# Mutating a helical minibinder against a Paenibacillus thioredoxin

Target, the thiol reductase thioredoxin from Paenibacillus: MKKLSSASEFEREIQGDQTAVVKFYADWCPDCKRLDQHFGQIISEYPTFNFYDVNVEELVDVAEGQDVRGIPSLLVFRNGQKVAHLHSANLKTPQQARDFLNTL

Starting binder, 79 residues: SEEEERRRELREFARREGRWIREVLRRHRHLLTDKEVRLARWVLRFFAEAAVRAEDHDGYMEALREYHRRLERIVRERQ

The target site includes Trp28, Pro30, Asp31 and Arg34, an acid-rich stretch from Val56 to Glu64, a loop from Asp67 to Ile71, and nearby Ser88 and Lys92. The binder faces it with its second and third helices.

Every structure and outcome here is computed, and no binding has been measured. Each variant is compared with the template, the best design up to that point.

## L39N/R53K

Q: What happens with Asn at binder position 39, in helix 2, and Lys at loop position 53?

A: Computed binding goes down, and the template stays. Leu39 rests against target Glu57 and Val60, while Arg53 only grazes target His87. The variant has no reliable pose. Placing a polar amide against Val60 is a plausible cost, though the mutations are not tested separately.

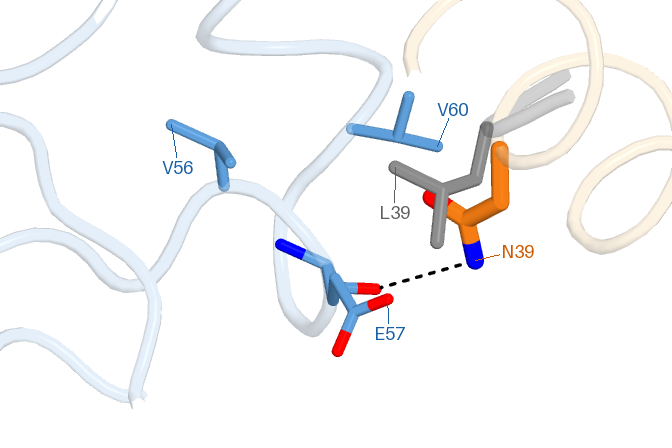
L39N beside target Val56, Glu57 and Val60, with the old side chain gray, the new one orange and target residues blue. In every panel, a dashed line is a polar contact in that particular model; the text follows the consensus of the predictions, so the two can differ.

## L39E/E49D

Q: How do Glu39 and Asp49, both in binder helix 2, fare?

A: The pair is predicted to be very damaging and is dropped. No pose is dependable, so the reasons are inferred. Glu39 would bring a negative charge beside target Glu57 and Val60, and the shorter Asp49 might miss the salt bridge Glu49 makes with target Arg69.

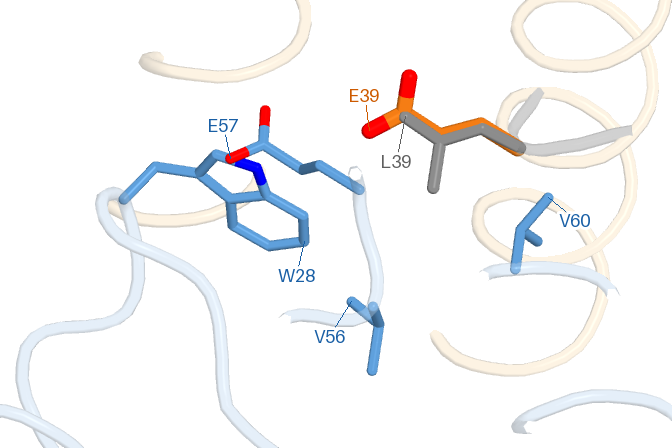
L39E overlaid on the template's pose, with target Trp28, Val56, Glu57 and Val60.

## A63R/E66K

Q: What about Arg63 and Lys66 in binder helix 3?

A: This variant comes out far behind in the prediction and is discarded. In the template, Ala63 and Glu66 both lie against target Trp28. The variant's placement is uncertain, but a long arginine may not fit where a methyl group meets the indole ring.

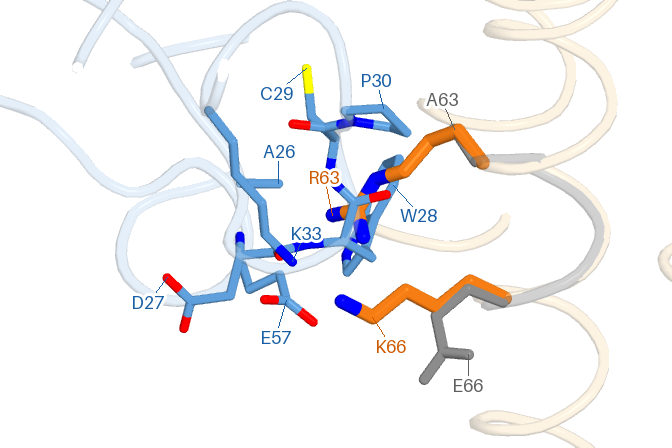
A63R/E66K overlaid on the template's pose, near target Asp27, Trp28, Pro30 and Glu57.

## E49P/D56E

Q: How does the binder respond to Pro49 in helix 2 and Glu56 in helix 3?

A: Both together are predicted to be tolerated, with no clear gain, so the template stands. Pro49 gives up the bridge to target Arg69. Position 56 leaves its salt bridge with target Arg34 and its like-charged neighbor Asp31, settling against Ala89 and Lys92. Binder Phe47 and Arg70 pick up target Ile71 and Asp27, respectively. Gains and losses may cancel.

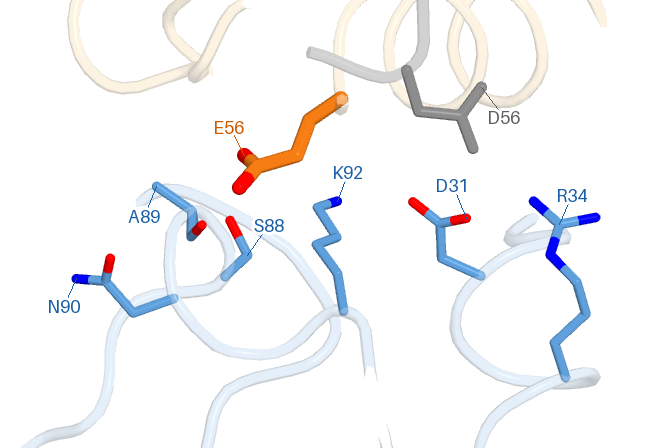
D56E among target Asp31, Arg34, Ala89 and Lys92.

## R70E

Q: What follows from reversing the charge at binder position 70, in helix 3?

A: Computed binding falls, and Arg70 is retained. The arginine lies against target Trp28 and forms a salt bridge with Glu57. The variant cannot be placed with confidence, but a glutamate would presumably turn that attraction into repulsion.

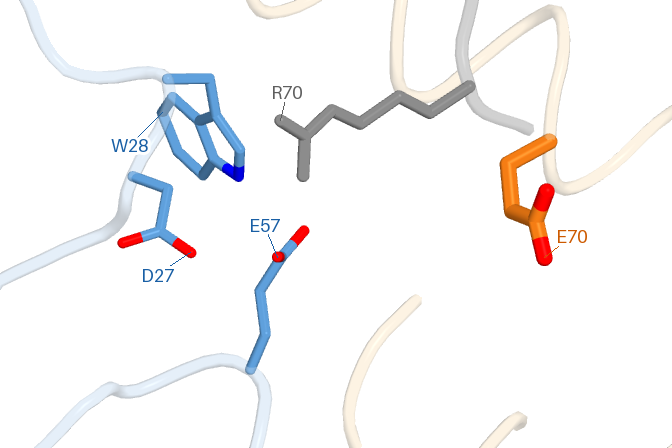
R70E near target Asp27, Trp28 and Glu57.

## E49Q

Q: And if binder Glu49 becomes its neutral amide?

A: Computed binding holds steady, and the template is unchanged. The salt bridge with target Arg69 fades to a light touch, while binder Trp42 gains contact with target Trp28. That bridge appears dispensable.

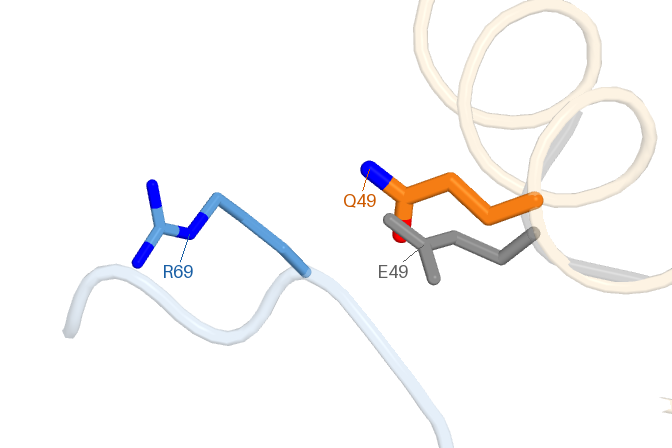
E49Q and target Arg69, with the old binder overlaid on the new pose.

## A51I/G59T

Q: What do Ile51 in the binder's loop and Thr59 in helix 3 do?

A: They come out ahead in the prediction, and this variant becomes the template. Gly59 hardly reaches target Pro30, whereas Thr59 sits against it, offering a small side chain to the nonpolar ring. Position 51 has no lasting target contact before or after. Thr59 is the more visible explanation, but Ile51 could help by shaping the loop.

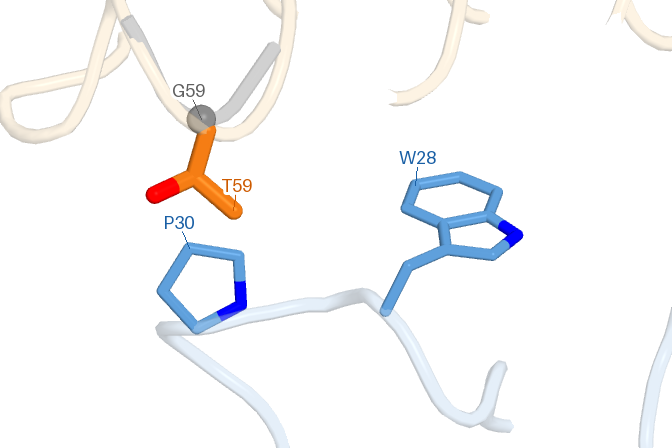
G59T by target Trp28 and Pro30, with the old binder overlaid on the new pose.

## E49Y/Y60H

Q: How do Tyr49 in binder helix 2 and His60 in helix 3 compare?

A: Computed binding goes down, so neither is kept. In this template, Tyr60 covers target Trp28 and Pro30 and hydrogen-bonds to Asp31; the smaller His60 holds none of these. Glu49 only brushes target Arg69 and His87, while Tyr49 leans on His87.

The pose shifts. Binder Trp42, Phe46 and Thr59 gain contacts, but Lys35 loses target Glu58 and Val60, and Arg38 stops resting on Glu64. Losing Tyr60 may be the main cost.

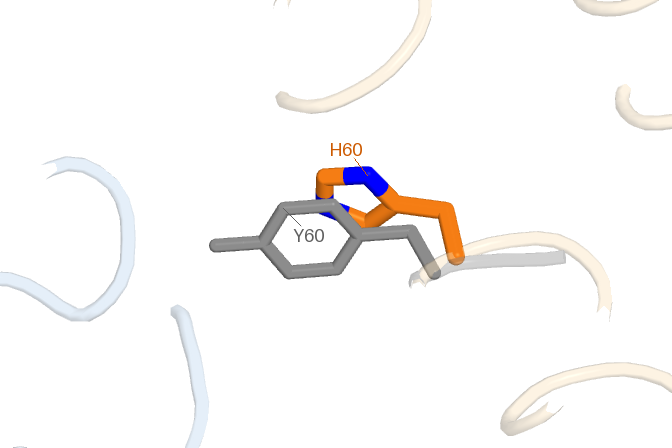
Y60H with the old binder overlaid on the new pose and no target residue near enough to draw.

## K35R/Y60F

Q: What comes of the conservative pair Arg35, in binder helix 2, and Phe60?

A: The variant falls behind in the prediction and is set aside. Lys35 hydrogen-bonds to the backbone of target Glu58 and touches Val60, but Arg35 merely skims that area. Phe60 keeps none of Tyr60's contacts, hinting that the hydroxyl helps seat the ring. Binder Val43 gains target Trp28 as Phe47 loses it, and Arg38 no longer lies on Glu64. Either mutation could be responsible.

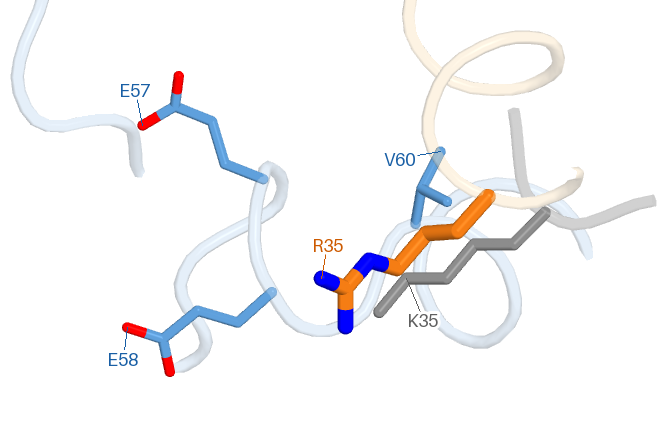
K35R beside target Glu57, Glu58 and Val60.

## L39I/A63G

Q: What is the effect of Ile39 in binder helix 2 with Gly63 in helix 3?

A: The prediction finds it damaging, and the template stays. Ile39 keeps leucine's contacts with target Glu57 and Val60. Gly63, lacking alanine's methyl group, only grazes target Trp28 and Pro30. Binder Trp42 gains packing on target Val68, while Arg38 loses it on Glu64. The missing methyl is a likely cost, and glycine may also loosen the helix.

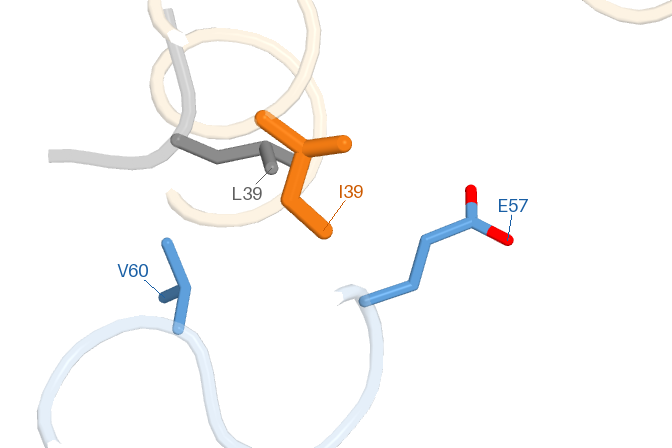
L39I next to target Glu57 and Val60.

## E49D/R70Y

Q: How does the binder do with Asp49 and Tyr70?

A: Computed binding drops sharply, and the pair is rejected. No trustworthy pose emerges. Glu49 has only faint contact with target Arg69 and His87, whereas Arg70 has a salt bridge with Glu57 that tyrosine cannot make. That loss probably contributes, though Asp49 may too.

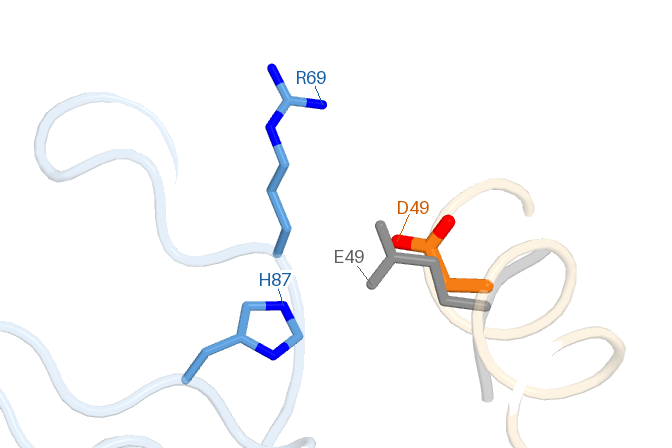
E49D near target Arg69 and His87.

## E49D/T59I

Q: And Asp49 together with Ile59 in binder helix 3?

A: This pair comes out behind in the prediction, so Glu49 and Thr59 remain. Asp49 loses the light touch on target Arg69 and His87, and Ile59 meets Pro30 as threonine does. These contacts explain little. Aspartate's poor helix propensity or isoleucine's extra bulk might matter.

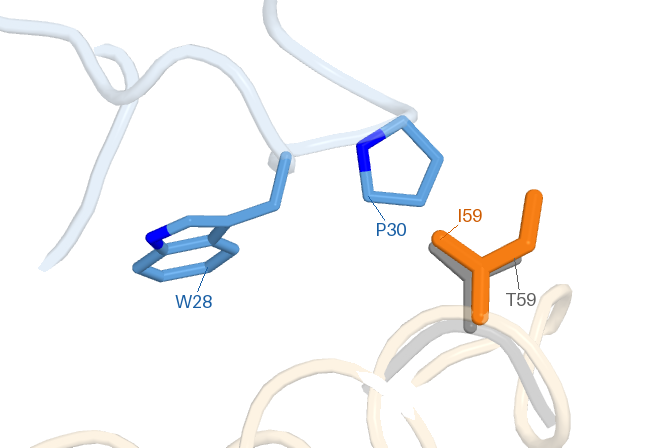
T59I by target Trp28 and Pro30.

## R38K/R70S

Q: What if binder Arg38, in helix 2, becomes Lys and Arg70 becomes Ser?

A: Computed binding declines, and both arginines stay. Lys38 preserves the salt bridge with target Asp61 but lies on Val60 and Asp61 instead of Glu64. Ser70, short and uncharged, loses target Glu57, and binder Lys35 lets go of Glu58 and Val60. The lost Glu57 bridge is a plausible cause, consistent with R70E.

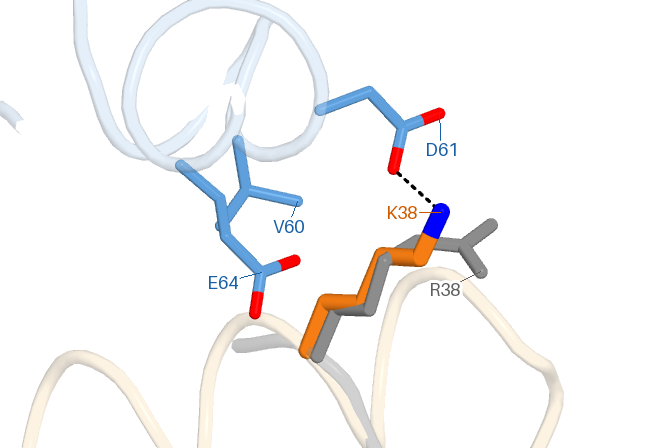
R38K with target Val60, Asp61 and Glu64.

## W42I/R70N

Q: How do Ile42 in binder helix 2 and Asn70 perform?

A: They are predicted to be damaging and are not carried forward. Trp42 spans target Val56, Val60 and Ile71 and hydrogen-bonds to the Val68 backbone. Ile42, smaller and without a side-chain donor, reaches only Glu64. Asn70 loses the bridge to target Glu57.

Binder Phe46 and Tyr60 gain contacts, but Lys35 loses its bond to target Glu58 and Ala63 leaves Trp28. Both mutations plausibly contribute.

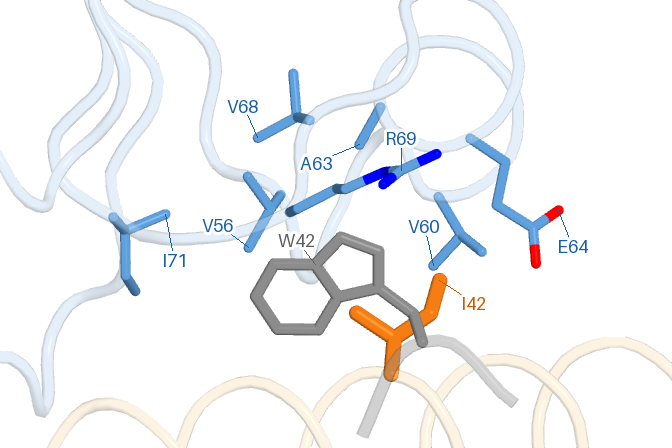
W42I among target Val56, Val60, Glu64, Val68 and Ile71.

## A50Q

Q: What does glutamine do at position 50 in the binder's loop?

A: It is predicted to be highly advantageous, and the variant becomes the template. Ala50 has no lasting target contact, while Gln50 lightly touches target Asp31, Gly70, Ile71, Ser88 and Lys92. Binder Arg53 now forms a salt bridge with Asp31 and lies against Arg34 despite their like charges, and Phe47 leaves target Trp28. The long, neutral, polar side chain may suit this mixed surface and help position the loop.

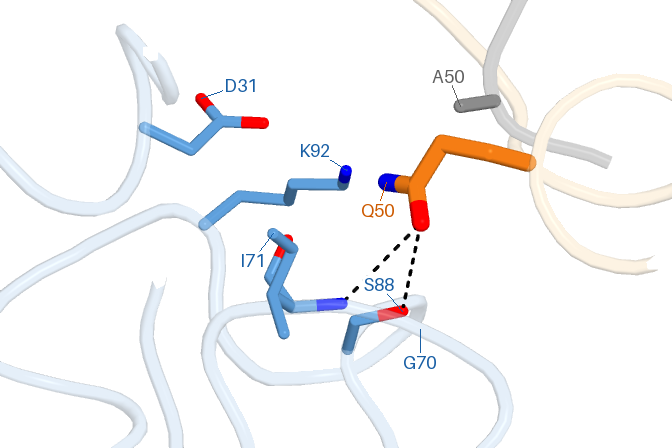
A50Q among target Asp31, Gly70, Ile71, Ser88 and Lys92.

## L10Y

Q: What happens with tyrosine at position 10 in binder helix 1?

A: Computed binding goes down steeply, and Leu10 is kept. Neither residue has steady contact with the target, so the effect seems indirect. Binder Arg53 loses its bridge to target Asp31, Arg38 leaves Val60 and Arg45 leaves Arg69, although Trp42 and Phe47 gain target Trp28. The larger ring may disturb how the binder's helices fit together.

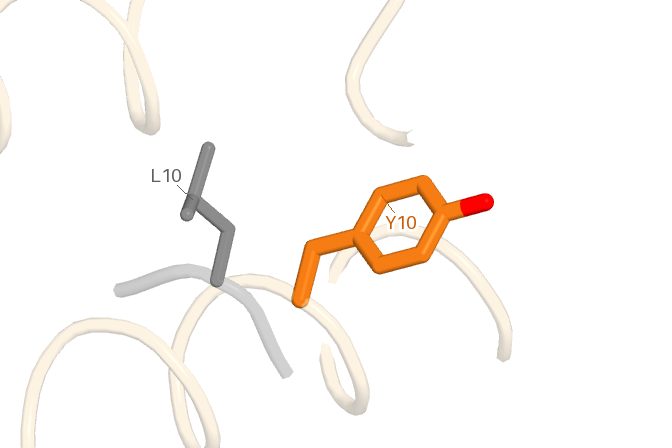
L10Y, with no target residue near enough to draw.

## H28Y/H57L

Q: How do Tyr28 in binder helix 1 and Leu57 in helix 3 fare?

A: The prediction is essentially level, so the template stands. Neither position engages the target steadily before or after, which may explain the tolerance. Binder Phe47 regains target Trp28 without evident benefit.

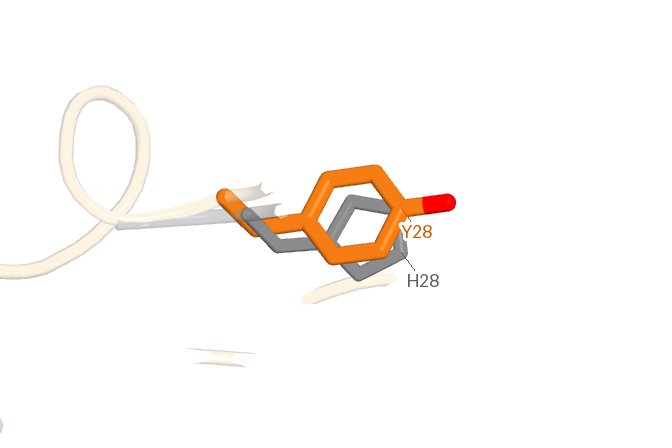
H28Y, with no target residue within drawing range.

## G18A/H57L

Q: What about Ala18 in binder helix 1 with Leu57?

A: The pair is predicted to be tolerated but no better, and is not adopted. Neither position holds the target in either form. Alanine generally suits a helix better than glycine, but no advantage shows here.

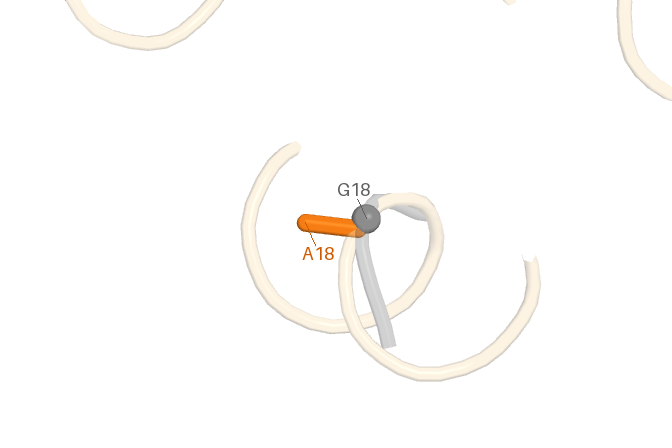
G18A, with no target residue close enough to show.

## The resulting design

The best design carries A50Q/A51I/G59T and comes out far ahead of the start in the prediction, with a confidently modelled interface.

Its sequence: SEEEERRRELREFARREGRWIREVLRRHRHLLTDKEVRLARWVLRFFAEQIVRAEDHDTYMEALREYHRRLERIVRERQ

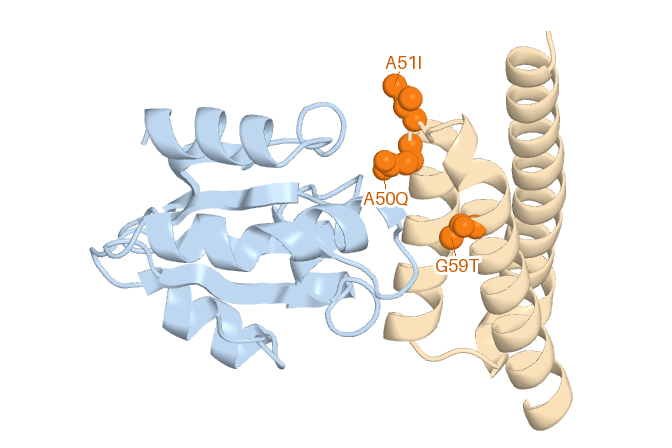
The whole final complex, with the target pale blue, the binder pale orange and side chains that differ from the start as orange spheres.

## What this target wants from a binder

The predictions favor nonpolar cover for two target patches. Binder Leu39, Trp42 and Phe46 cover the one around Val56, Val60 and Ile71, with Trp42 also bonding to the Val68 backbone. Target Trp28 and Pro30 take Phe46, Tyr60 and the compact Thr59 and Ala63. Much of this evidence comes from paired mutations, so individual roles remain inferences.

Around these patches, the predictions favor long, positive binder side chains facing target acids: Arg38 at Asp61 and Glu64, Arg70 at Glu57, and Arg53 at Asp31. In the binder's loop, glutamine at 50 gives the clearest single computed gain, and the Ile51 backbone and Arg53 end up hydrogen-bonded to target Lys92. Binder Asp56 pairs with target Arg34 and Glu49 with Arg69, though both bridges seem replaceable.

The predictions argue against reversing or removing the charge at binder position 70, polar residues at 39, shrinking Trp42, replacing Tyr60 or Ala63, and aspartate at 49. They also disfavor tyrosine at 10, even though it lies away from the interface.